# Refining a minibinder against a clostridial aldolase

The target is a fructose/tagatose bisphosphate aldolase from Clostridia, possibly a single domain of the full protein. The binding site combines residues near its N-terminus with two helix ends and the loops that follow them, offering both hydrophobic side chains and exposed backbone.

Target sequence: MLVSLQEMLQEAEKKNFAIASINTPNQISLRAVIQAAEDTNMPVTINHAQTEEDVVPIEIAVPLMLEYAGKSTAPISVHVDHGYDFDHCMKAVRLGCTSIMHDNSRFSLWENIERTRRFVDIVHPLGIGVEAELGAMPNNMPSEVHGQEASDLSDLSVYFTNPDEAEIFCREAGCDVLTVSFGTVHGMYAGEPNLDIELVKKIRAKAGNVALGMHGGSGTPFNQIQSAIDAGIRKINYFTAIDTAPAPYLAKTISEATNPVNFCHLANQAMEIIYEKTVEILTVFKNEKKF

Starting binder, 86 residues: DDDDDDDSTAHYYIFRLFIRLIESDDDDEDDVTFARLRQIYRNGRFSKEQLSQKANIVLLIYPDDDPKYQHARRKLEEFLEWLEEQ

Structure prediction before any mutation:
């Protein structure tokens, strides 16, 4: 079912869980993620990122994502991840995306607010949800050629969201989700991350009705993910660990084969691994307490 | 504030009806879509102002100098005129 991000966020707040936000840049990933959402009874966003244009054009991806989401029994939002360009985001609107991250985090506080408010004023009357970002997300996977350069990781606190700025942002920008930085990185951690959970609580206390988001969930220990959910995180981007999970198994299949290996067979194996990993993540994000 | 925090999905559905109008070149499908939009107004769930705003946003996000959309834009303007008469 196509469901608005706003409706999903209300349910997440009420039941103290996080919505998984997962890139689905191909039919195999898309089908696996949707089946996992159905089998766990969890809402998800399925994402197309602007930086994925060289992998799959949005004009190809979104119609397919809408078809699968519309037929699913799970609540699904078709979401643009990191839409930097206003014109790209407007294309996503015309294609029928149900939510959009219009990412203006590279600008100053007030320019980020003004650009976000302009976009919100256009798309909220259409029922389209808006994600914004305040703070910076350092990158520890520089091999993503069309993503970001490697970041300086010597002091992550330089990237952290300022709670007083977040208060202003949540009051003025009109977004539905504000993604904040509190110690997460893109890619894998060199050791155990040390997330500032108390910072999340401070920001939540100042955010009013705006939900908090988290990027860089991959590589975060599950107990820290659940601590972030308990502190108020309601939407978590989780992709790298899902997208890298098939490779070791496919390599083993290829190395042990005595006959030619068909691409469709590898694709089906990848789909099963993506499904299993997604079920695991959605179970964690459900955040059920057993006490 | 007091009535519609969980109506965003319904607003999205109405937006998709307007998109269907502007991208369609099938007169019979358009007549069905117009009947649905008129019924939505008559049901009173959405105000004249809300429906007008959505229609005007759709007209703004599609090029007005593209011949592909001129027939569909005229149909949408006819809906706006009908709505104004209500």
């Amino acid at each position: 079912m196509l469901v608005s991000l706003q409706e999903m966020l209300q349910e997440a707040e009420k039941k103290n869980f996080a919505i998984a936000s997962i890139n689905t840049p191909n039919q195999i990933s898309l089908r696996a993620v949707i089946q996992a959402a159905e089998d766990t009874n969890m809402p998800v966003t399925i994402n197309h990122a602007q930086t994925e244009e060289d992998v799959v054009p949005i004009e190809i991806a979104v119609p397919l994502m809408l078809e699968y989401a519309g037929k699913s029994t799970a609540p699904i939002s078709v979401h643009v991840d990191h839409g930097y360009d206003f014109d790209h985001c407007m294309k996503a609107v015309r294609l029928g995306c149900t939510s959009i991250m219009h990412d203006n985090s590279r600008f100053s506080l007030w320019e980020n607010i003004e650009r976000t408010r302009r976009f919100v004023d256009i798309v909220h009357p259409l029922g389209i949800g808006v994600e914004a970002e305040l703070g910076a997300m350092p990158n520890n996977m520089p091999s993503e050629v069309h993503g970001q350069e490697a970041s300086d990781l010597s002091d992550l606190s330089v990237y952290f969201t300022n709670p007083d700025e977040a208060e202003i942002f949540c009051r003025e920008a009109g977004c539905d989700v504000l993604t904040v930085s509190f110690g997460t990185v893109h890619g894998m951690y060199a050791g155990e991350p040390n997330l500032d959970i108390e910072l999340v609580k401070k920001i939540r206390a100042k955010a009013g009705n705006v939900a908090l988001g988290m990027h860089g969930g991959s590589g975060t220990p599950f107990n820290q993910i659940q601590s972030a959910i308990d502190a108020g995180i309601r939407k978590i981007n989780y992709f790298t660990a899902i997208d890298t999970a098939p490779a070791p198994y496919l390599a083993k299949t290829i190395s042990e084969a005595t006959n030619p290996v068909n691409f469709c067979h590898l694709a089906n194996q990848a789909m099963e691994i993506i499904y299993e990993k997604t079920v695991e993540i959605l179970t964690v994000f459900k955040n059920e307490k057993k006490f | 504030d007091d009535d519609d925090d969980d109506d965003s999905t319904a607003h999205y559905y109405i937006f998709r009806l307007f998109i269907r109008l502007i991208e369609s070149d099938d007169d019979d499908e358009d007549d069905v879509t117009f009947a649905r939009l008129r019924q939505i107004y008559r049901n009173g769930r959405f105000s004249k102002e809300q429906l007008s705003q959505k229609a005007n946003i759709v007209l703004l996000i599609y090029p007005d100098d593209d011949p592909k959309y001129q027939h569909a834009r005229r149909k949408l303007e006819e809906f706006l005129e009908w709505l104004e008469e209500q």

Every structure and every effect on binding described here is computed, not measured.

The binder begins with two helices on the site. From helix 1, Ser8 and Thr9 meet the target's N-terminal segment, Tyr12 lies against target Gly96, Thr98 and Gly127, and Phe15 covers target Val93, Leu126 and Ile128. Helix 3 runs past target Pro125 and reaches target Arg94. Each mutant is built from and compared with the incumbent, the best design so far.

## R16D and Y62N

Together, R16D and Y62N are predicted to be a large loss for binding, and the starting design stays. Binder Arg16 rests on target Gly96, and binder Tyr62, just past helix 3, on target Arg94. Both replacements are short and polar, so they may be unable to supply that packing. The mutant has no reliable pose, however, and either change could be responsible.

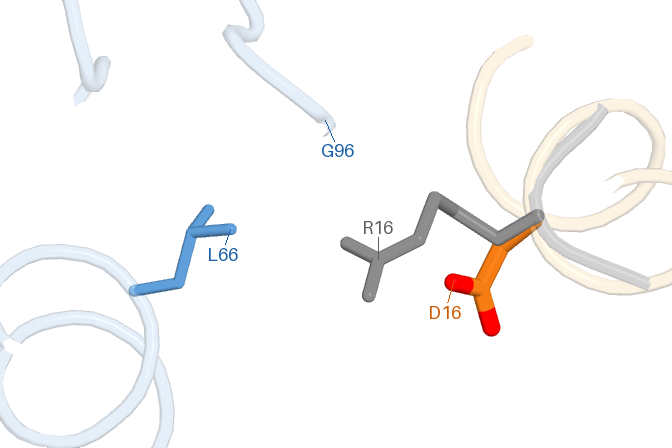
R16D, overlaid on the earlier design's pose near target Leu66 and Gly96, with the old side chain gray, the new one orange and target residues blue. Each close-up shows one of several predicted models, with close polar atoms joined by dashes; the text goes by what most predictions agree on, which may be fewer bonds.

## F15Y and I57L

For this binder, F15Y with I57L is expected to hinder binding severely, and the pair is dropped. Binder Phe15 sits on a hydrophobic patch, where an added hydroxyl might lack a partner. Binder Ile57 fits against target Ile122, Pro125 and Leu126, and leucine branches differently. Without a dependable model of the complex, both explanations remain guesses.

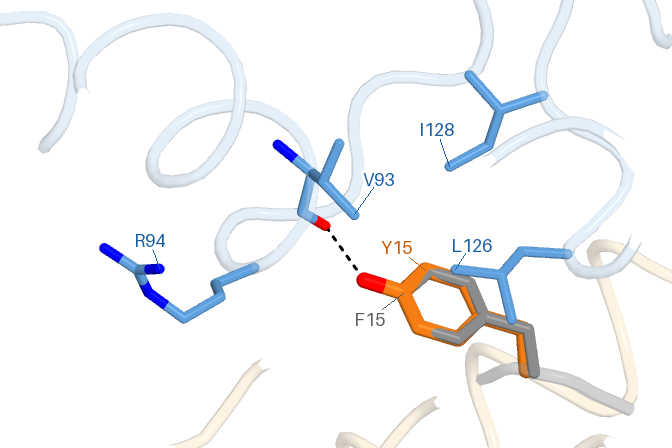
F15Y beside target Val93, Arg94, Leu126 and Ile128.

## I61Q and Y62W

Predicted binding by the I61Q/Y62W mutant trails far behind that of the incumbent. Binder Ile61 lies against target Met90 and Arg94, with binder Tyr62 also on Arg94. Glutamine brings a polar amide to a largely nonpolar contact, while tryptophan needs more room than tyrosine. Either might disturb the fit, but the mutant's placement is too uncertain to tell.

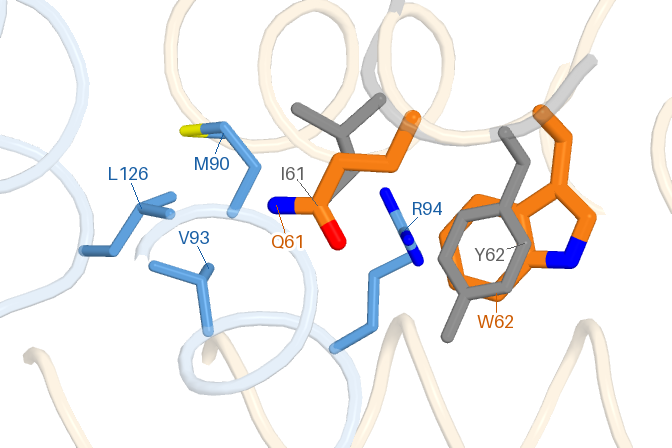
I61Q and Y62W, overlaid on the earlier pose near target Met90, Val93, Arg94 and Leu126.

## H11S and L59I

H11S with L59I is a predicted gain for binding, and this mutant becomes the incumbent. Binder position 11 only grazes target Pro125, Leu126 and Gly127, before and after, and position 59 has no lasting contact with the target.

The differences appear elsewhere. Binder Tyr12 gains packing on target Leu2, and binder Tyr62 a hydrogen bond to the backbone of target Arg94, while binder Lys54 stops packing on target Pro125 and Leu126. The helices may settle a little differently, though neither change can be credited alone.

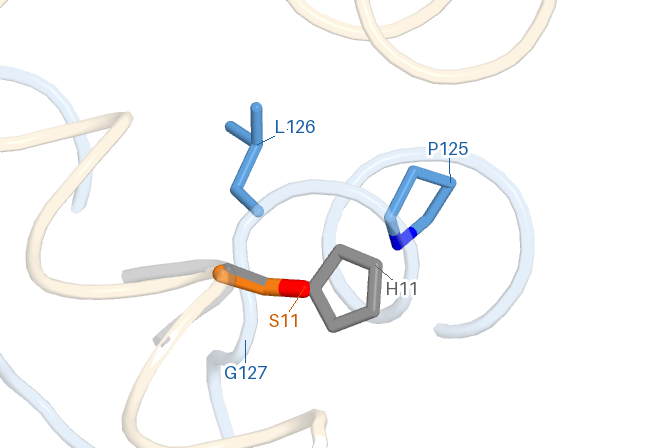
H11S next to target Pro125, Leu126 and Gly127.

## L60F and Y69F

For this binder, L60F with Y69F is computed to be binding-neutral, so the incumbent stays. The binder's new Phe60 just brushes target Ile122, which Leu60 does not steadily reach, and position 69 on helix 4 remains off the interface. Binder Ile57 picks up packing on target Ile122 as binder Tyr12 loses it on target Leu2, possibly an even trade.

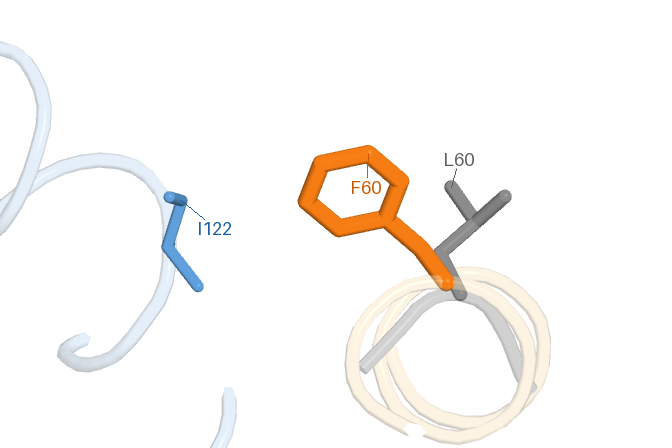
L60F near target Ile122.

## D1S and D6H

Modelled binding by the D1S/D6H mutant resembles that of the incumbent, and neither change is kept. Both remove negative charge from the binder's acidic N-terminal tail. Neither position engages the target consistently with the old or the new side chain, which probably explains the indifference.

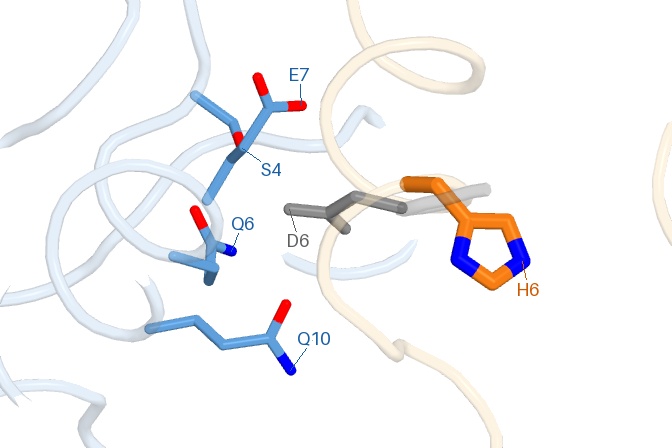
D6H with target Ser4, Gln6, Glu7 and Gln10.

## Y12F and I61V

Y12F with I61V is expected to be a large loss for binding and is set aside. Binder Tyr12 hydrogen-bonds to the backbone of target Gly96, which phenylalanine, lacking a hydroxyl, cannot reproduce. Phe12 still touches target Leu2, Thr98 and Gly127, but loses the packing on Gly96 and the backbone-to-backbone hydrogen bond with target Leu126.

Binder Val61 keeps the contacts of Ile61 and adds target Val93. The contacts therefore point toward position 12, although the smaller valine may share the blame.

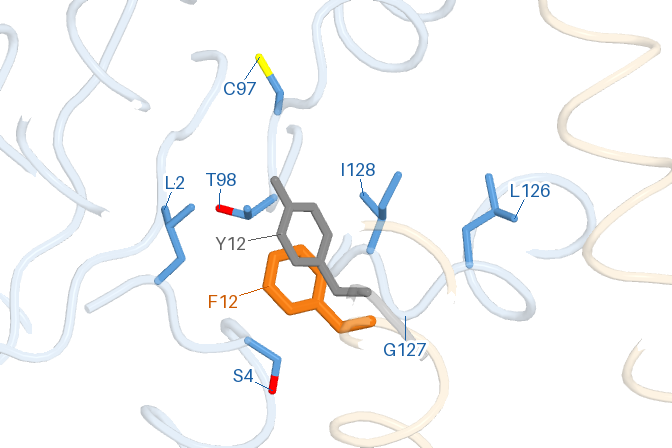
Y12F among target Leu2, Ser4, Cys97, Thr98, Leu126, Gly127 and Ile128.

## D1S and Y13L

For this binder, D1S with Y13L is predicted to leave binding about level, and the incumbent stands. Binder position 1 again stays clear of the target. Binder Tyr13 hydrogen-bonds to the backbone of target Leu2, whereas Leu13 makes no stable contact, and binder Ile61 also loses its packing on target Arg94. Unlike its neighbour, this tyrosine appears to be dispensable.

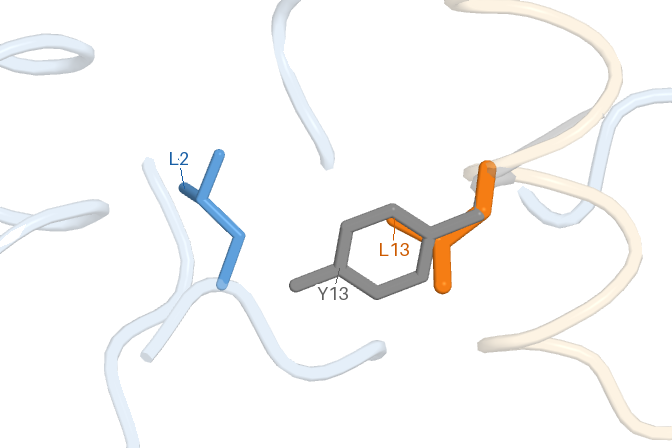
Y13L beside target Leu2.

## F15H and Y62K

Computed binding by the F15H/Y62K mutant falls far short of the incumbent's, and no convincing pose emerges. Histidine, like tyrosine earlier, brings polar atoms to where binder Phe15 meets target Val93, Leu126 and Ile128. Lysine replaces the ring of binder Tyr62 with a positive charge beside target Arg94, inviting repulsion. Both are plausible liabilities, and the pair is discarded.

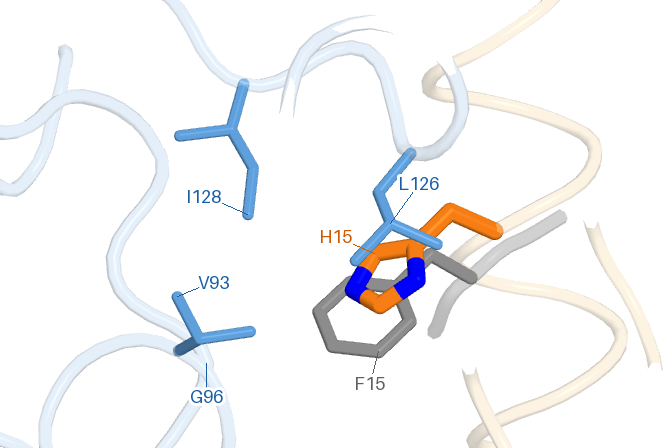
F15H near target Val93, Gly96, Leu126 and Ile128.

## T9Q and I57T

T9Q with I57T is a predicted loss for binding, so the incumbent remains. Binder Thr9 hydrogen-bonds to the backbone and side chain of target Ser4 and to target Glu7. The longer Gln9 gives up the bonds to those side chains, instead bonding to the backbone of target Leu2 and Ser4 and resting on target Val3.

Binder Thr57, smaller and more polar than isoleucine, keeps target Leu126 but swaps Pro125 for Ile122. Binder Ser8 gains a hydrogen bond to target Ser4, and binder Tyr12 slips off target Leu2. The new contacts apparently do not repay those lost.

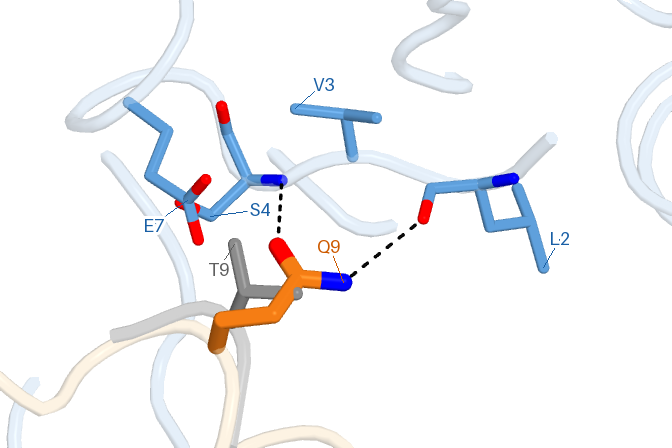
T9Q with target Leu2, Val3, Ser4 and Glu7.

## S8T and Y12F

For this binder, S8T with Y12F is modelled to hinder binding and is not adopted. Binder Thr8 rests on target Gln6 just as serine does. Binder Phe12 spreads onto target Val3 and Ser4, but again forfeits the hydrogen bonds to target Gly96 and Leu126, and binder Thr9 loses its bonds to target Ser4.

New hydrogen bonds from binder Asp5 to target Gln10 and from binder Arg16 to the target Gly96 backbone seem not to compensate. Both Y12F mutants fare worse, suggesting that the tyrosine hydroxyl helps position helix 1.

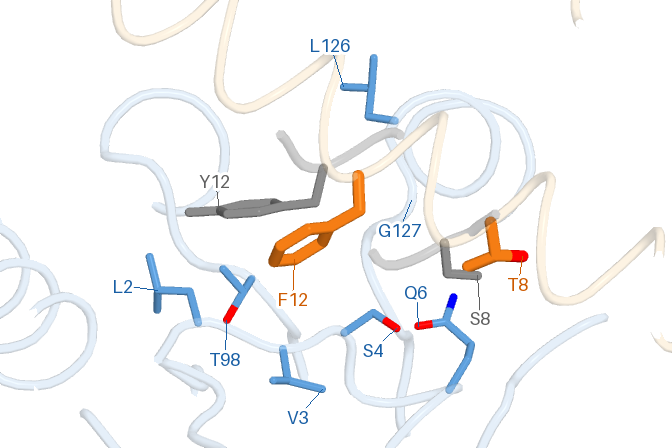
Y12F and S8T amid target Leu2, Val3, Ser4, Gln6, Thr98, Leu126 and Gly127.

## F15L and R16L

Expected binding by the F15L/R16L mutant is close to that of the incumbent, which is retained. Binder Leu15 keeps target Leu126 and Ile128 but misses Val93, which binder Ile61 now touches. Binder Tyr62 loses its hydrogen bond to target Arg94. Binder Arg16 only skims the target around Gly96 in the incumbent, and Leu16 does much the same.

Set beside the tyrosine and histidine mutants, this suggests that position 15 needs nonpolar character more than an aromatic ring.

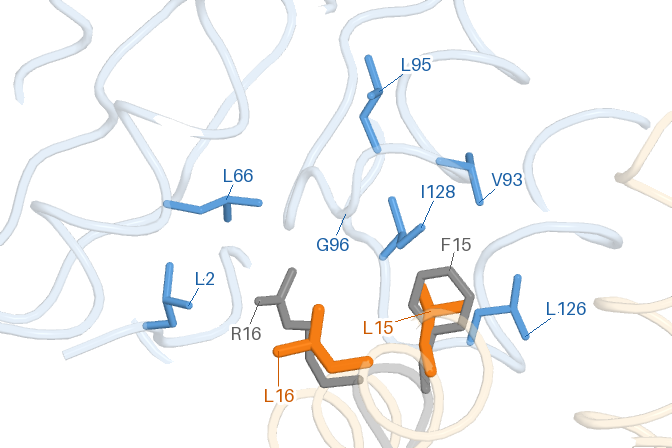
F15L and R16L near target Leu2, Leu66, Val93, Leu95, Gly96, Leu126 and Ile128.

## V58W and Y62W

V58W with Y62W is computed to be a loss for binding, leaving the incumbent in place. Binder Val58 lightly touches target Leu126, yet the much larger Trp58 finds no consistent contact. Binder Trp62 still lies on target Arg94 but lacks tyrosine's hydrogen bond to its backbone. The added bulk gains no new partners and may be awkward to accommodate.

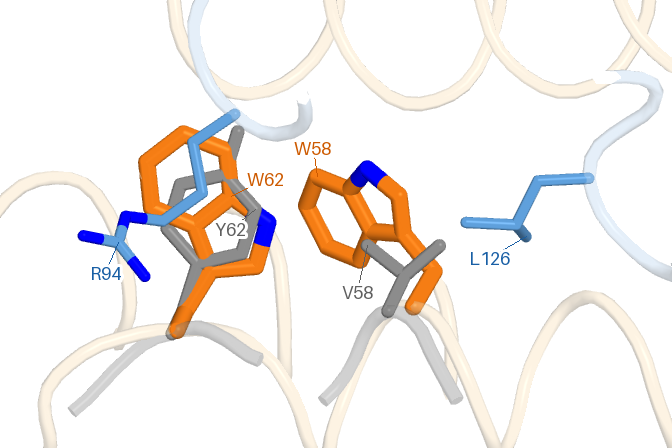
Y62W and V58W with target Arg94 and Leu126.

## Y12M and Y62K

For this binder, Y12M with Y62K is predicted to hinder binding greatly, and the pair is rejected. Methionine has neither the ring nor the hydroxyl that binder Tyr12 presents around target Gly96, and binder Lys62 again brings a like charge toward target Arg94. These readings agree with earlier mutants, but there is no trustworthy pose to check them against.

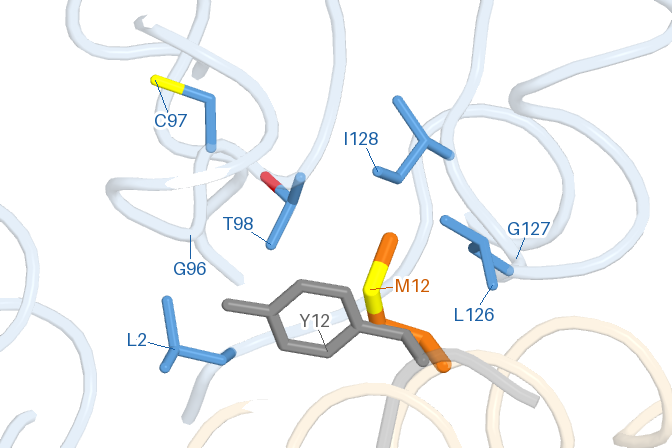
Y12M, overlaid on the earlier pose among target Leu2, Gly96, Cys97, Thr98, Leu126, Gly127 and Ile128.

## D6R and I19F

Predicted binding by the D6R/I19F mutant lags far behind that of the incumbent, which stays. Binder Asp6 has no regular target contact, and binder Ile19, on helix 1, only grazes target Arg94 and Gly96. The mutant cannot be placed with confidence, a result these faint contacts do not explain. A phenyl ring might crowd position 19, or the reversed charge in the tail might matter.

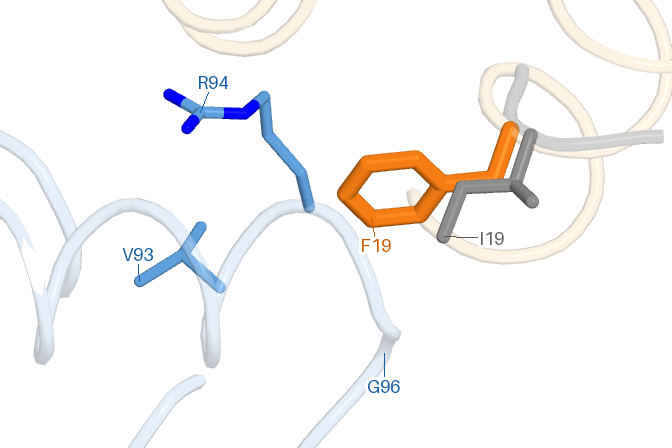
I19F, overlaid on the earlier pose near target Val93, Arg94 and Gly96.

## I19L and Y62F

I19L with Y62F is an expected gain for binding, and this mutant takes over as the incumbent. Binder Leu19 skims target Arg94 and Gly96 much as isoleucine does. Binder Phe62 keeps the packing on Arg94 while giving up the hydrogen bond to its backbone, so that bond appears unnecessary. A flat ring can lie well against arginine, but the contacts do not reveal why this pair improves on the old one, or which change is responsible.

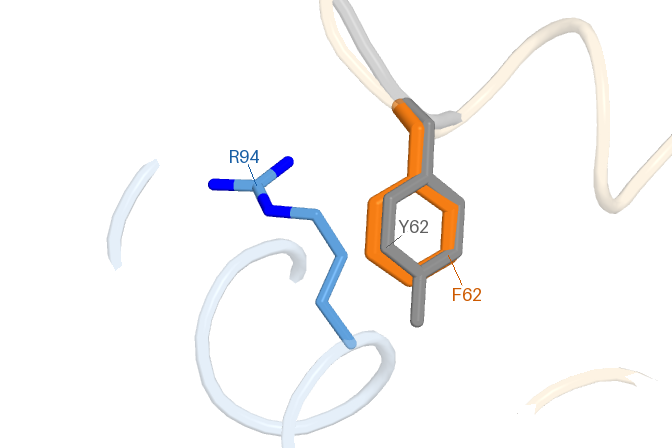
Y62F against target Arg94.

## The final design

The best design carries H11S, I19L, L59I and Y62F. Its predicted binding is far better than that of the starting design, and its interface is modelled with confidence.

Final sequence: DDDDDDDSTASYYIFRLFLRLIESDDDDEDDVTFARLRQIYRNGRFSKEQLSQKANIVILIFPDDDPKYQHARRKLEEFLEWLEEQ

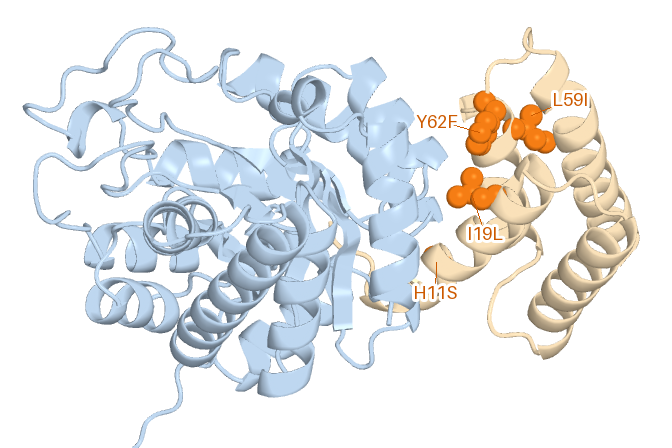
The whole final complex, with the target pale blue, the binder pale orange and side chains that differ from the start as orange spheres.

## What this target wants

Because the changes come in pairs, lessons about single positions are inferences. On binder helix 1, the predictions favor tyrosine at position 12, packed among target Leu2, Gly96, Cys97, Thr98 and Gly127 and hydrogen-bonded to the Gly96 backbone. They also favor threonine at 9, bonded to target Ser4 and Glu7, and a nonpolar side chain at 15, phenylalanine or leucine, on the patch around target Leu126 and Ile128.

On and just beyond binder helix 3, they favor isoleucine at 57 against target Pro125 and Leu126, isoleucine at 61 against target Met90 and Arg94, and a six-membered aromatic ring at 62, also on Arg94. Binder Gln53 and Lys54 add contacts to target Pro125, though neither is varied here.

The predictions argue against replacing binder Tyr12, putting polar groups at 15, 57 or 61, and placing lysine, asparagine or tryptophan at 62. Binder positions 1, 13, 60 and 69 tolerate the changes tried. At the margins of the interface, the favored designs have serine at 11, leucine at 19 and isoleucine at 59, while mutants with large rings at 19 or 58 are predicted to bind less well.